# Binding a Greasy Patch with a Charged Rim

How does a small helical protein hold a surface that is oily in the middle and charged at the edges? Greasy side chains must cover the oily part without leaving gaps, while polar ones must meet the right partners around it. A charge buried without a partner is costly, and so is a side chain too big for its space.

The target is the PABS domain-containing protein from *Anisakis simplex*. Every pose and every ranking below is computed, a model's opinion of the interface and not a laboratory measurement.

Target sequence: MDITVAERDPVVKDIAKKWFGVKENNRYRIFIKDGVTVLKERMQQNQNFDVVILDSCYFGYEDAICCPTKPYLDESNIRLIRDTLSPNGIMAANMYALRDHDESFKTVINAYKNVFETCLVLDVMLEANKILVCYKRKIEHEDKEKEKIDKAIENIKVQFSLDFWDKY

Starting binder sequence: SLTPENAAILMMLLYSLIKQMAALMKERARRGGRNVEGIDREIRELERDAAKVQRALQSVLRQS

Predicted starting complex, target first:
């Protein structure tokens, strides 16, 4: 598995290495960079990701949408994410809103659906957040695929005793 | 069955725990080691929770 992390906070990188045993090597690297910058650099190298995970949040209170942050609502940046993905790749994004929840989530979902062929909304985070998963291909039975993913996560929660899931 | 979607979701959870750890360590440093018993309890709890997520993630990745 090949992992590239774009993290702007050096303390977060330090914690990952010192407390969670992350060792940087040819398959795991953490850059202290903006995520859009990393995506642009990967495109210049003509290399693809199989999975892009977007967990960029800002809780400044002036915006209804906290996750993803404003740069990741911009069509050119969403197209950049799509273009860095391999043909069967996926993008998974954390969605969180302080207010106007239905309209805020609809704004994010529509922005991503304008670029990606298919997006699913997952309710795997109890009562706080939603997860948006987007694909470059058509998914024939979206509701069934969503149920399958949700059920698999619930089974994982039980199997590994992840009963703390909703507090984070 | 077990899919890139599930691995991505588990990675999001793990990274959330790492970010929370970073926030606690910043606050611990700000206090200079004073009144940190509650923070240290939270850090230990986060370590235990993260270990469970790491095991789940490794299991999912082996099956894919």
């Amino acid at each position: 598995m090949d992992i590239t992390v774009a993290e702007r906070d050096p303390v977060v990188k330090d914690i990952a290495k010192k407390w969670f045993g992350v060792k940087e090597n040819n398959r795991y690297r953490i850059f202290i960079k903006d995520g859009v910058t990393v995506l642009k650099e990967r495109m210049q190298q003509n290399q693809n990701f199989d999975v892009v995970i977007l967990d960029s949040c800002y809780f400044g209170y002036e915006d209804a949408i906290c996750c993803p942050t404003k740069p990741y609502l911009d069509e050119s940046n969403i197209r950049l994410i799509r273009d860095t993905l391999s043909p069967n790749g996926i993008m998974a994004a954390n969605m969180y809103a302080l207010r106007d929840h239905d309209e805020s989530f609809k704004t994010v979902i529509n922005a991503y659906k304008n670029v990606f062929e298919t997006c699913l909304v997952l309710d795997v985070m109890l009562e706080a957040n939603k997860i948006l998963v987007c694909y470059k291909r058509k998914i024939e039975h979206e509701d069934k695929e969503k149920e399958k993913i949700d059920k698999a996560i619930e089974n994982i929660k039980v199997q590994f005793s992840l009963d703390f899931w909703d507090k984070y | 069955s077990l899919t890139p979607e599930n691995a991505a979701i588990l990675m999001m959870l793990l990274y959330s725990l790492i970010k929370q750890m970073a926030a606690l360590m910043k606050e611990r440093a700000r206090r200079g080691g004073r009144n940190v018993e509650g923070i240290d309890r939270e850090i230990r709890e986060l370590e235990r929770d993260a270990a469970k997520v790491q095991r789940a993630l490794q299991s999912v990745l082996r099956q894919s």

On the target, I53, A92, I131, I153 and I156 offer aliphatic surface, and W19, F20, F160, F164, W165 and Y168 add aromatic rings. Around them sit charges such as D9, D55, E145, K148 and K167. The binder brings two helices. Helix 1 carries most of the contacts, and helix 2 covers F160, F164 and Y168. Each mutant is compared with the working design, the best binder so far.

## 1. R62A

R62A and predicted binding to the target: no change in direction. R62 sits near the end of the binder's helix 2 and has no steady contact with the target. Neither does the alanine that replaces it. With no contact to lose, a flat result is what we would expect. The working design keeps R62.

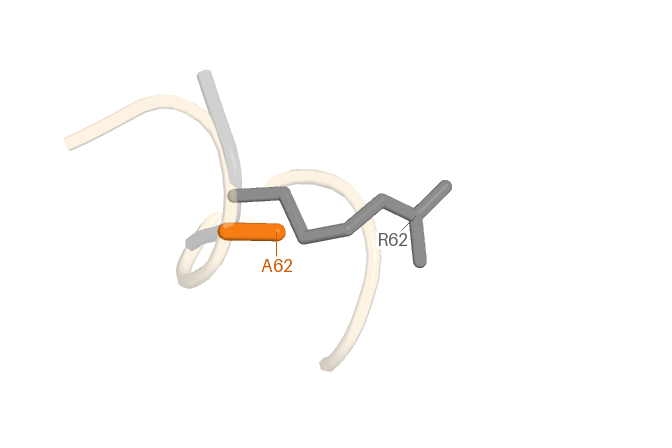
Close-up of R62A, with the old side chain in gray and the new one in orange; no target residue (blue) is close enough to be drawn. Dashes in these pictures mark polar contacts in a single prediction; the description keeps to bonds found in a majority of the models.

## 2. L10R/E45P/L46E

Carrying L10R/E45P/L46E, the binder is probably far weaker than the working design. Before the swaps, L10 on helix 1 packs against target I156 and W165. On helix 2, E45 forms a salt bridge with K167 and L46 rests on Y168. The mutant has no pose reliable enough to read contacts from. Placing arginine's charge against a greasy surface may contribute, but three swaps arrive together and none can be blamed alone. All three are dropped.

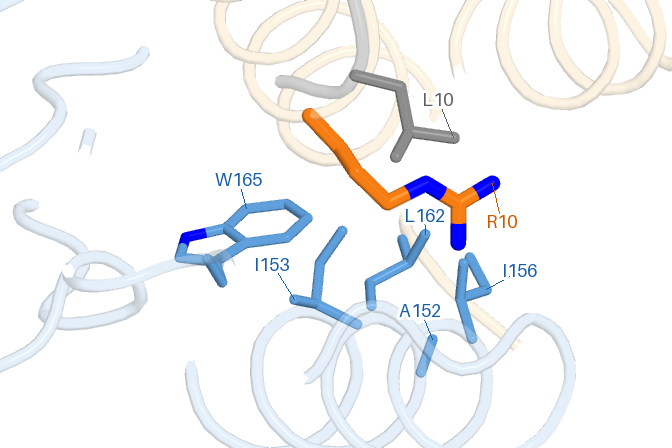
Close-up of L10R, laid onto the earlier design's pose, with target residues A152, I153, I156, L162 and W165.

## 3. L2I

What L2I produces, where the target is concerned, is predicted to be unaltered binding. L2 lies in the loop before helix 1 and packs on target I156; the isoleucine only grazes that residue. The two side chains are equally greasy and equal in size, which may be why the swap is neutral. The working design keeps L2.

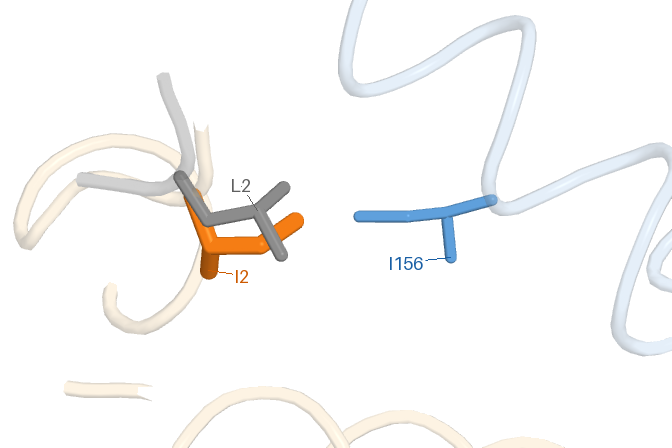
Close-up of L2I, with target residue I156.

## 4. L10W/A22I

L10W/A22I and predicted binding to the target: the direction is downward. L10 packs on target I156 and W165, and A22, further along helix 1, packs on V12. The mutant's pose is too uncertain to show what the new side chains touch. Both swaps add bulk where the binder already meets the target, so crowding is a plausible cause, though the pair cannot be separated. Neither is kept.

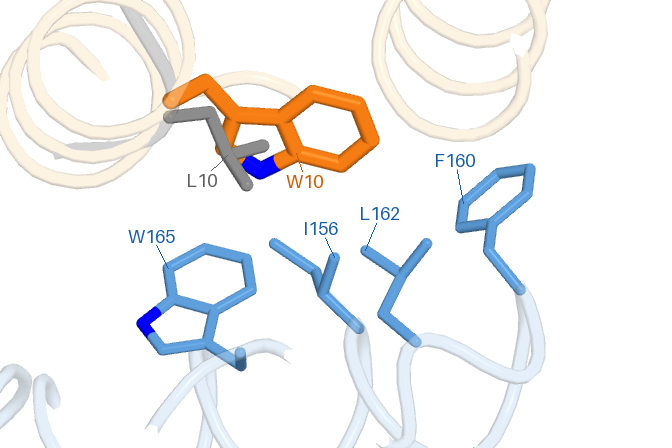
Close-up of L10W, with target residues I156, F160, L162 and W165.

## 5. S1E/M12V

Carrying S1E/M12V, the binder is probably no different from the working design. S1, in the leading loop, has no steady contact, whereas E1 forms a salt bridge with target K148. On helix 1, M12 packs on I53, A92, A93 and I131; the shorter V12 keeps only I53 and I131. Elsewhere, L14 gains W19 and F20 and Y15 gains F20, while E5 loses I90, A8 loses I53 and A50 loses F20. Gains and losses may simply offset each other. The working design stays as it was.

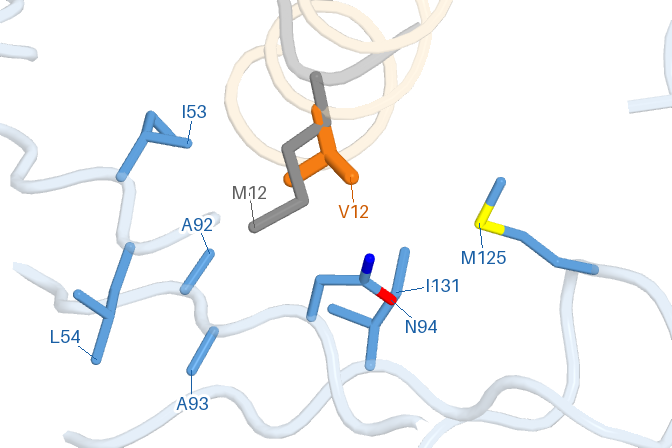
Close-up of M12V, with target residues I53, L54, A92, A93, N94, M125 and I131.

## 6. A50E

What A50E produces, where the target is concerned, is predicted to be unaltered binding. A50 is on helix 2 and packs on target F20, and E50 still does. The one listed loss is on helix 1, where I18 no longer packs on I15. Keeping the F20 contact may be enough to hold the ranking level. The swap is not carried forward.

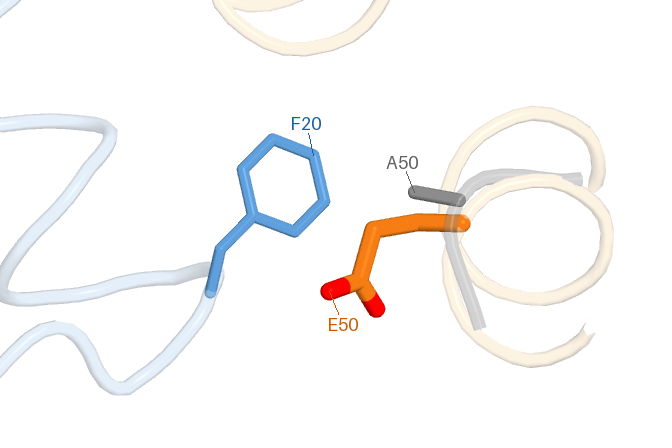
Close-up of A50E, with target residue F20.

## 7. L2I/S16Y/M25E

L2I/S16Y/M25E and predicted binding to the target: the direction is upward. I2 packs on target I156, as L2 does. On helix 1, S16 only brushes Y168, while Y16 packs on both L126 and Y168. M25 gives up its contact with W19, and E25 makes only faint contact with V11 and I15. L14 gains W19 and F20, and L17 gains F164; M12 loses A92, and Q20 and L46 lose Y168.

Tyrosine's aromatic ring plausibly suits the surface around Y168. Still, L2I was neutral alone, and nothing here separates S16Y from M25E. All three swaps enter the working design.

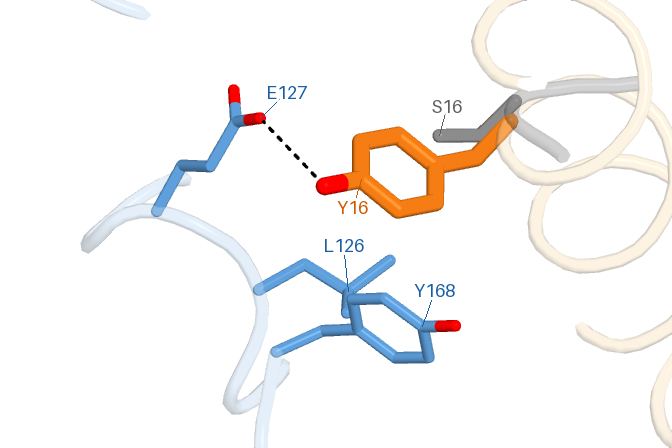
Close-up of S16Y, with target residues L126, E127 and Y168.

## 8. Q54R

Carrying Q54R, the binder is probably no different from the working design. Q54, on helix 2, hydrogen-bonds to the backbone of target W19 and packs on its side chain. R54 keeps the packing but bonds to the backbone of K18 instead, and E45 now forms a salt bridge with K167. Both side chains are long and polar, so one may stand in for the other. Q54 stays.

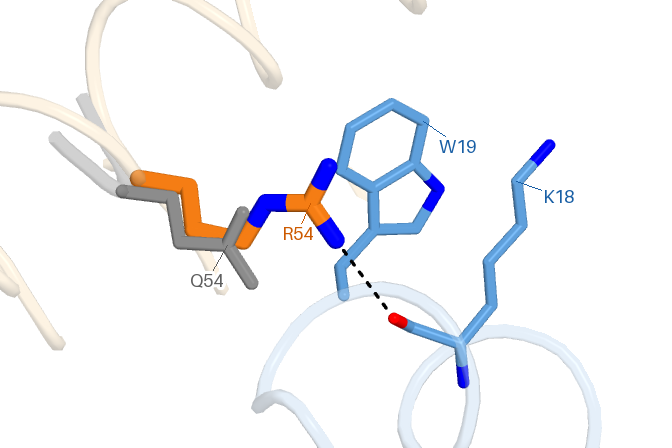
Close-up of Q54R, with target residues K18 and W19.

## 9. I18L

What I18L produces, where the target is concerned, is predicted to be unaltered binding. From the middle of helix 1, I18 packs on target I15, A16, W19 and F20, and L18 touches the same four. Nearby, L14 loses W19. Similar size and greasiness probably make the two interchangeable here. I18 stays.

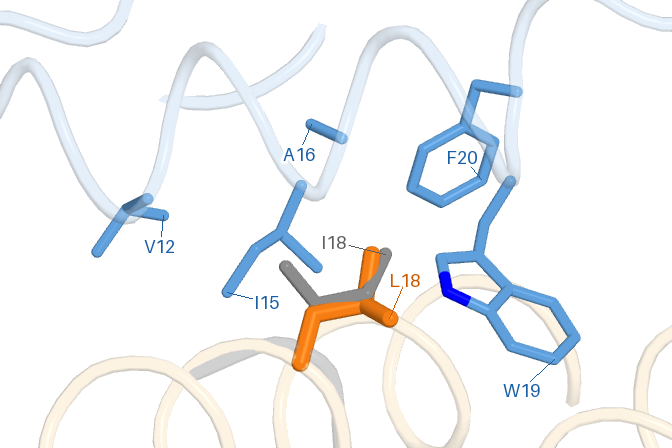
Close-up of I18L, with target residues V12, I15, A16, W19 and F20.

## 10. E5D/M12V

E5D/M12V and predicted binding to the target: the direction is steeply downward. Near the start of helix 1, E5 hydrogen-bonds to target Y135 and packs on Y135 and I149, despite sitting close to the like charge of E145. M12 packs on I53, A93, N94 and I131. No dependable pose shows what replaces these contacts.

M12V came through level in the earlier pairing with S1E, so suspicion leans towards E5D without settling there. Aspartate has the same charge on a shorter side chain, and may not reach as well. Both swaps are dropped.

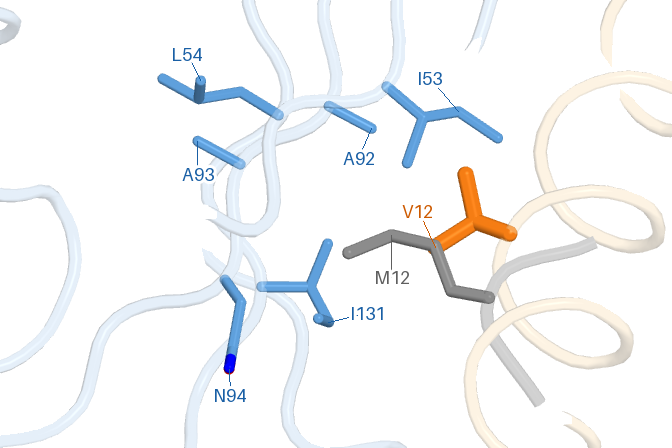
Close-up of M12V, with target residues I53, L54, A92, A93, N94 and I131.

## 11. E25L/D49E

Carrying E25L/D49E, the binder is probably far weaker than the working design. On helix 1, E25 barely meets target V11 and I15, while L25 packs on I15. On helix 2, D49 packs on F164; E49 packs on D163 and F164 and hydrogen-bonds to the backbone of both. M11 gains I3, M12 gains A92 and Y15 gains V5, but N6 loses I153 and I156, and I9 loses W165.

E49 also sits near D163, a like charge that may hurt. Even so, the contacts do not account for so large a drop, and the swaps are not separated. Neither is kept.

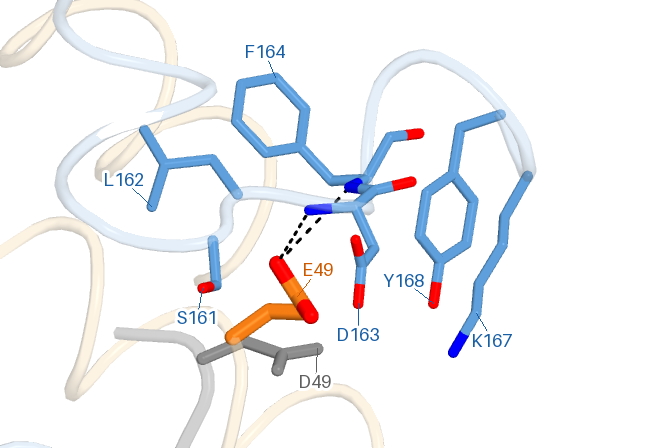
Close-up of D49E, with target residues S161, L162, D163, F164, K167 and Y168.

## 12. I9K/Y16F/E25A

What I9K/Y16F/E25A produces, where the target is concerned, is predicted to be weaker binding. All three positions are on helix 1. I9 packs on target I153 and W165, and K9 touches those plus L122 and I131. F16 keeps Y168 but loses L126, and A25 retains only a faint touch on V11.

Here K9 has more neighbors and the mutant still ranks lower. A charge among greasy residues may be part of the reason, though the three swaps are not separated. The working design is unchanged.

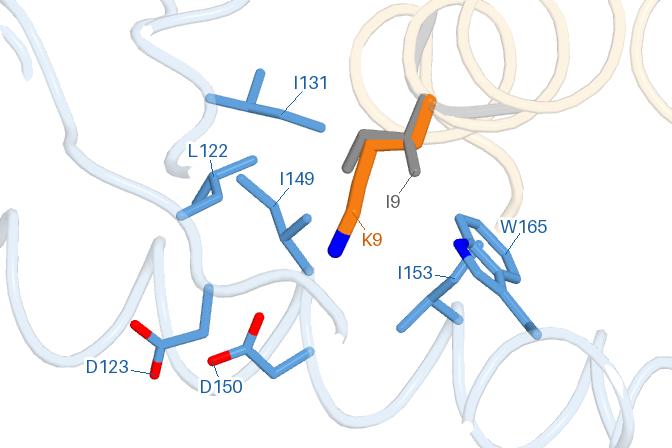
Close-up of I9K, with target residues L122, D123, I131, I149, D150, I153 and W165.

## 13. T3V/Y16S/M21I

T3V/Y16S/M21I and predicted binding to the target: no change in direction. At the start of helix 1, T3 brushes target I149 and V3 has no steady contact. S16 only grazes Y168, where Y16 packs on L126 and Y168. I21 keeps I15 but loses W19.

Elsewhere, I2 gains K148 and I149 and I9 gains I131, while N6 loses its hydrogen bond to the backbone of I149 and L17 loses F164. The new contacts may compensate for the lost ones. Y16 is therefore not shown to be indispensable. None of the swaps is adopted.

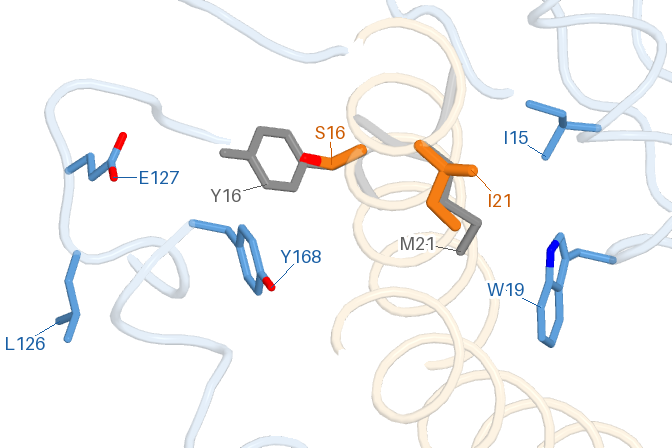
Close-up of M21I and Y16S, with target residues I15, W19, L126, E127 and Y168.

## 14. E5D/L14W

Carrying E5D/L14W, the binder is probably far weaker than the working design. E5 hydrogen-bonds to target Y135 and packs on Y135 and I149. L14, also on helix 1, packs on W19 and F20. The mutant offers no trustworthy pose, so its own contacts stay unknown. The shorter acid may lose its reach, but the much larger tryptophan could equally be at fault. Both swaps are rejected.

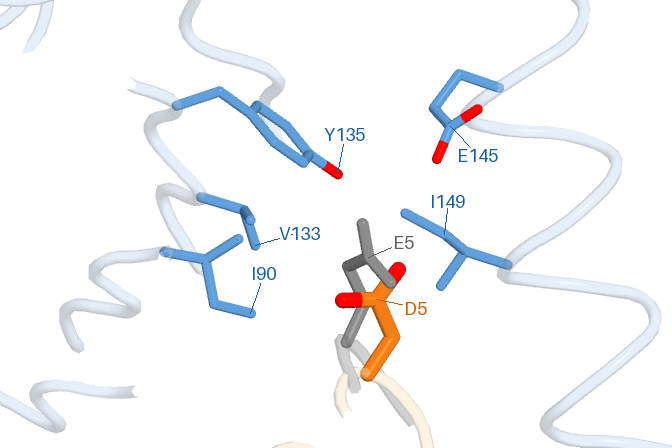
Close-up of E5D, with target residues I90, V133, Y135, E145 and I149.

## 15. T3V/L13K

What T3V/L13K produces, where the target is concerned, is predicted to be tighter binding. T3's faint touch on target I149 disappears with V3. On helix 1, L13 packs on W165, while K13 packs on M125 and W165 and hydrogen-bonds to the backbone of W165. I2 gains K148 and I149, and M11 gains I3; N6 loses its hydrogen bond to the backbone of I149, Y16 loses L126 and L17 loses F164.

Lysine plausibly suits this spot because its long chain can pack while its charged end finds a polar partner. The pair is not separated, however. Both swaps join the working design.

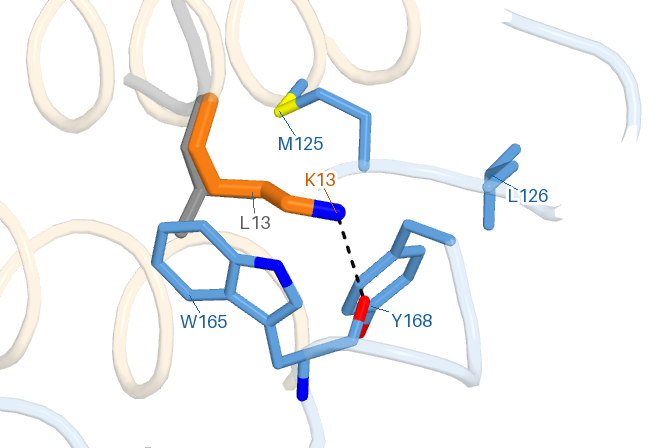
Close-up of L13K, with target residues M125, L126, W165 and Y168.

## 16. L10T/K13R

L10T/K13R and predicted binding to the target: the direction is downward. L10 packs on target I156 and W165, whereas T10 only skims I153, I156 and W165. R13 keeps K13's hydrogen bond to the backbone of W165 and its packing there, but loses M125. V60 gains I156, while E45 loses its salt bridge with K167 and D49 loses Y168.

Threonine is smaller and more polar than leucine, which may leave the greasy surface poorly covered. K13R's share is unknown. L10 and K13 stay.

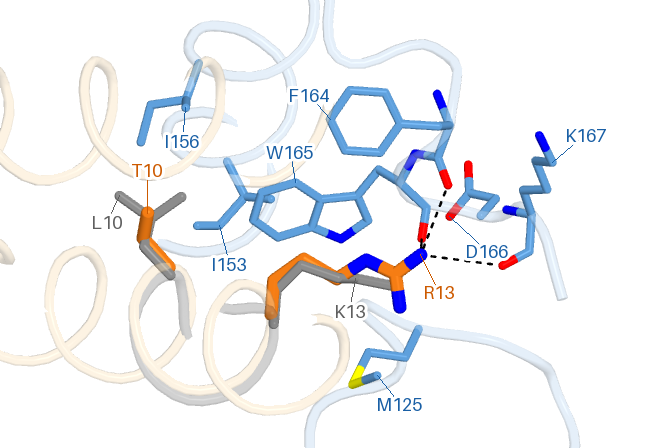
Close-up of K13R and L10T, with target residues M125, I153, I156, F164, W165, D166 and K167.

## 17. P4K

Carrying P4K, the binder is probably stronger than the working design. P4, in the first turn of helix 1, packs only on target I90. K4 packs on Y28, D50, V51 and I90, and hydrogen-bonds to the backbone of N88. Elsewhere K19 gains V12 and A8 loses I53.

A long side chain with a polar end can plausibly use both the greasy and the polar features here. This swap stands alone, so the predicted gain belongs to it. K4 enters the working design.

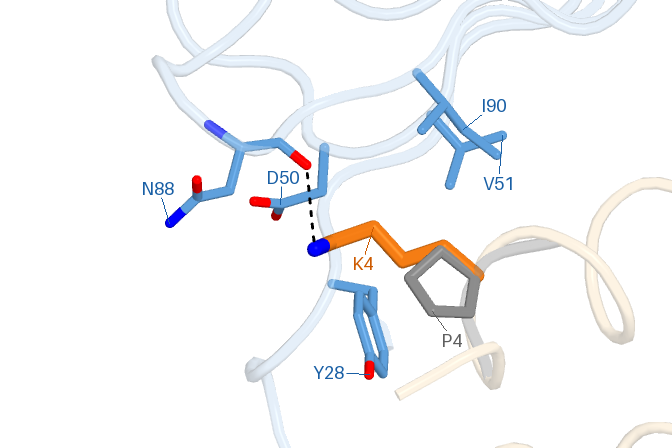
Close-up of P4K, with target residues Y28, D50, V51, N88 and I90.

## 18. I2W/M11L

What I2W/M11L produces, where the target is concerned, is predicted to be weaker binding. I2 packs on target K148 and I149; W2 does too, and adds a hydrogen bond to E145. On helix 1, M11 packs on I3, F20, I30 and I53, and L11 loses I3. A8 gains I53, L10 gains I153 and V60 gains I156, while N6 loses I153 and M12 loses A92. These mixed changes do not clearly explain the drop. Neither swap is kept.

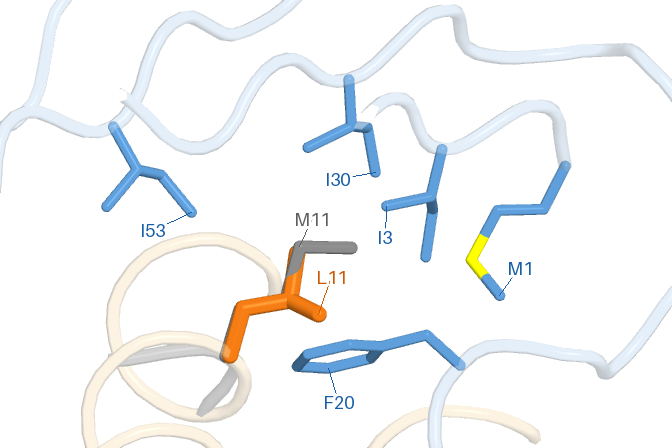
Close-up of M11L, with target residues M1, I3, F20, I30 and I53.

## What this target wants from a binder

The overall best is the working design with P4K added, carrying L2I/T3V/P4K/L13K/S16Y/M25E relative to the start. It is predicted to bind far better than the starting design.

Final binder sequence: SIVKENAAILMMKLYYLIKQMAALEKERARRGGRNVEGIDREIRELERDAAKVQRALQSVLRQS

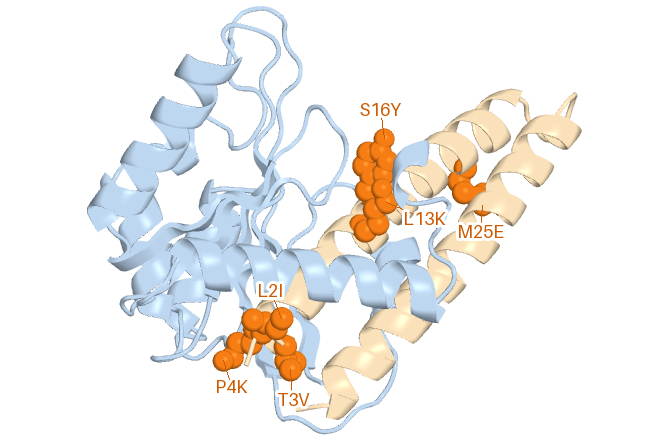
The whole final complex, with the target in pale blue, the binder in pale orange, and the side chains that differ from the start as orange spheres.

The predictions favor a greasy face on helix 1. I9, L10, M11, M12, L14 and I18 cover the target's aliphatic and aromatic surface between I53 and W165. Leucine looks best at 10: arginine, tryptophan and threonine each accompany a fall, though never alone. Position 18 accepts leucine as well as isoleucine, and M12V is level in one pairing.

At the edges, the predictions favor long side chains that combine packing with a polar contact. K4 has the clearest support, since it was tested alone. K13 is promising, but it arrived with T3V. E5 deserves caution, because both mutants with aspartate there fall steeply, each with a second swap. K19 and K26 pair with target D55 and D9, sensible charge matches that no swap tested.

Helix 2 supports the interface through V53 and A56 on F164 and F160, and through D49 near F164 and Y168. Positions 50, 54 and 62 each tolerated the single swap tried. Y16 and E25 arrived together in a better design, but returning 16 to serine, alongside two other swaps, was level.

What to avoid, on these predictions, is charge placed against the greasy center, extra bulk at packed positions, and trust in contact lists alone: some mutants gain contacts and still rank lower.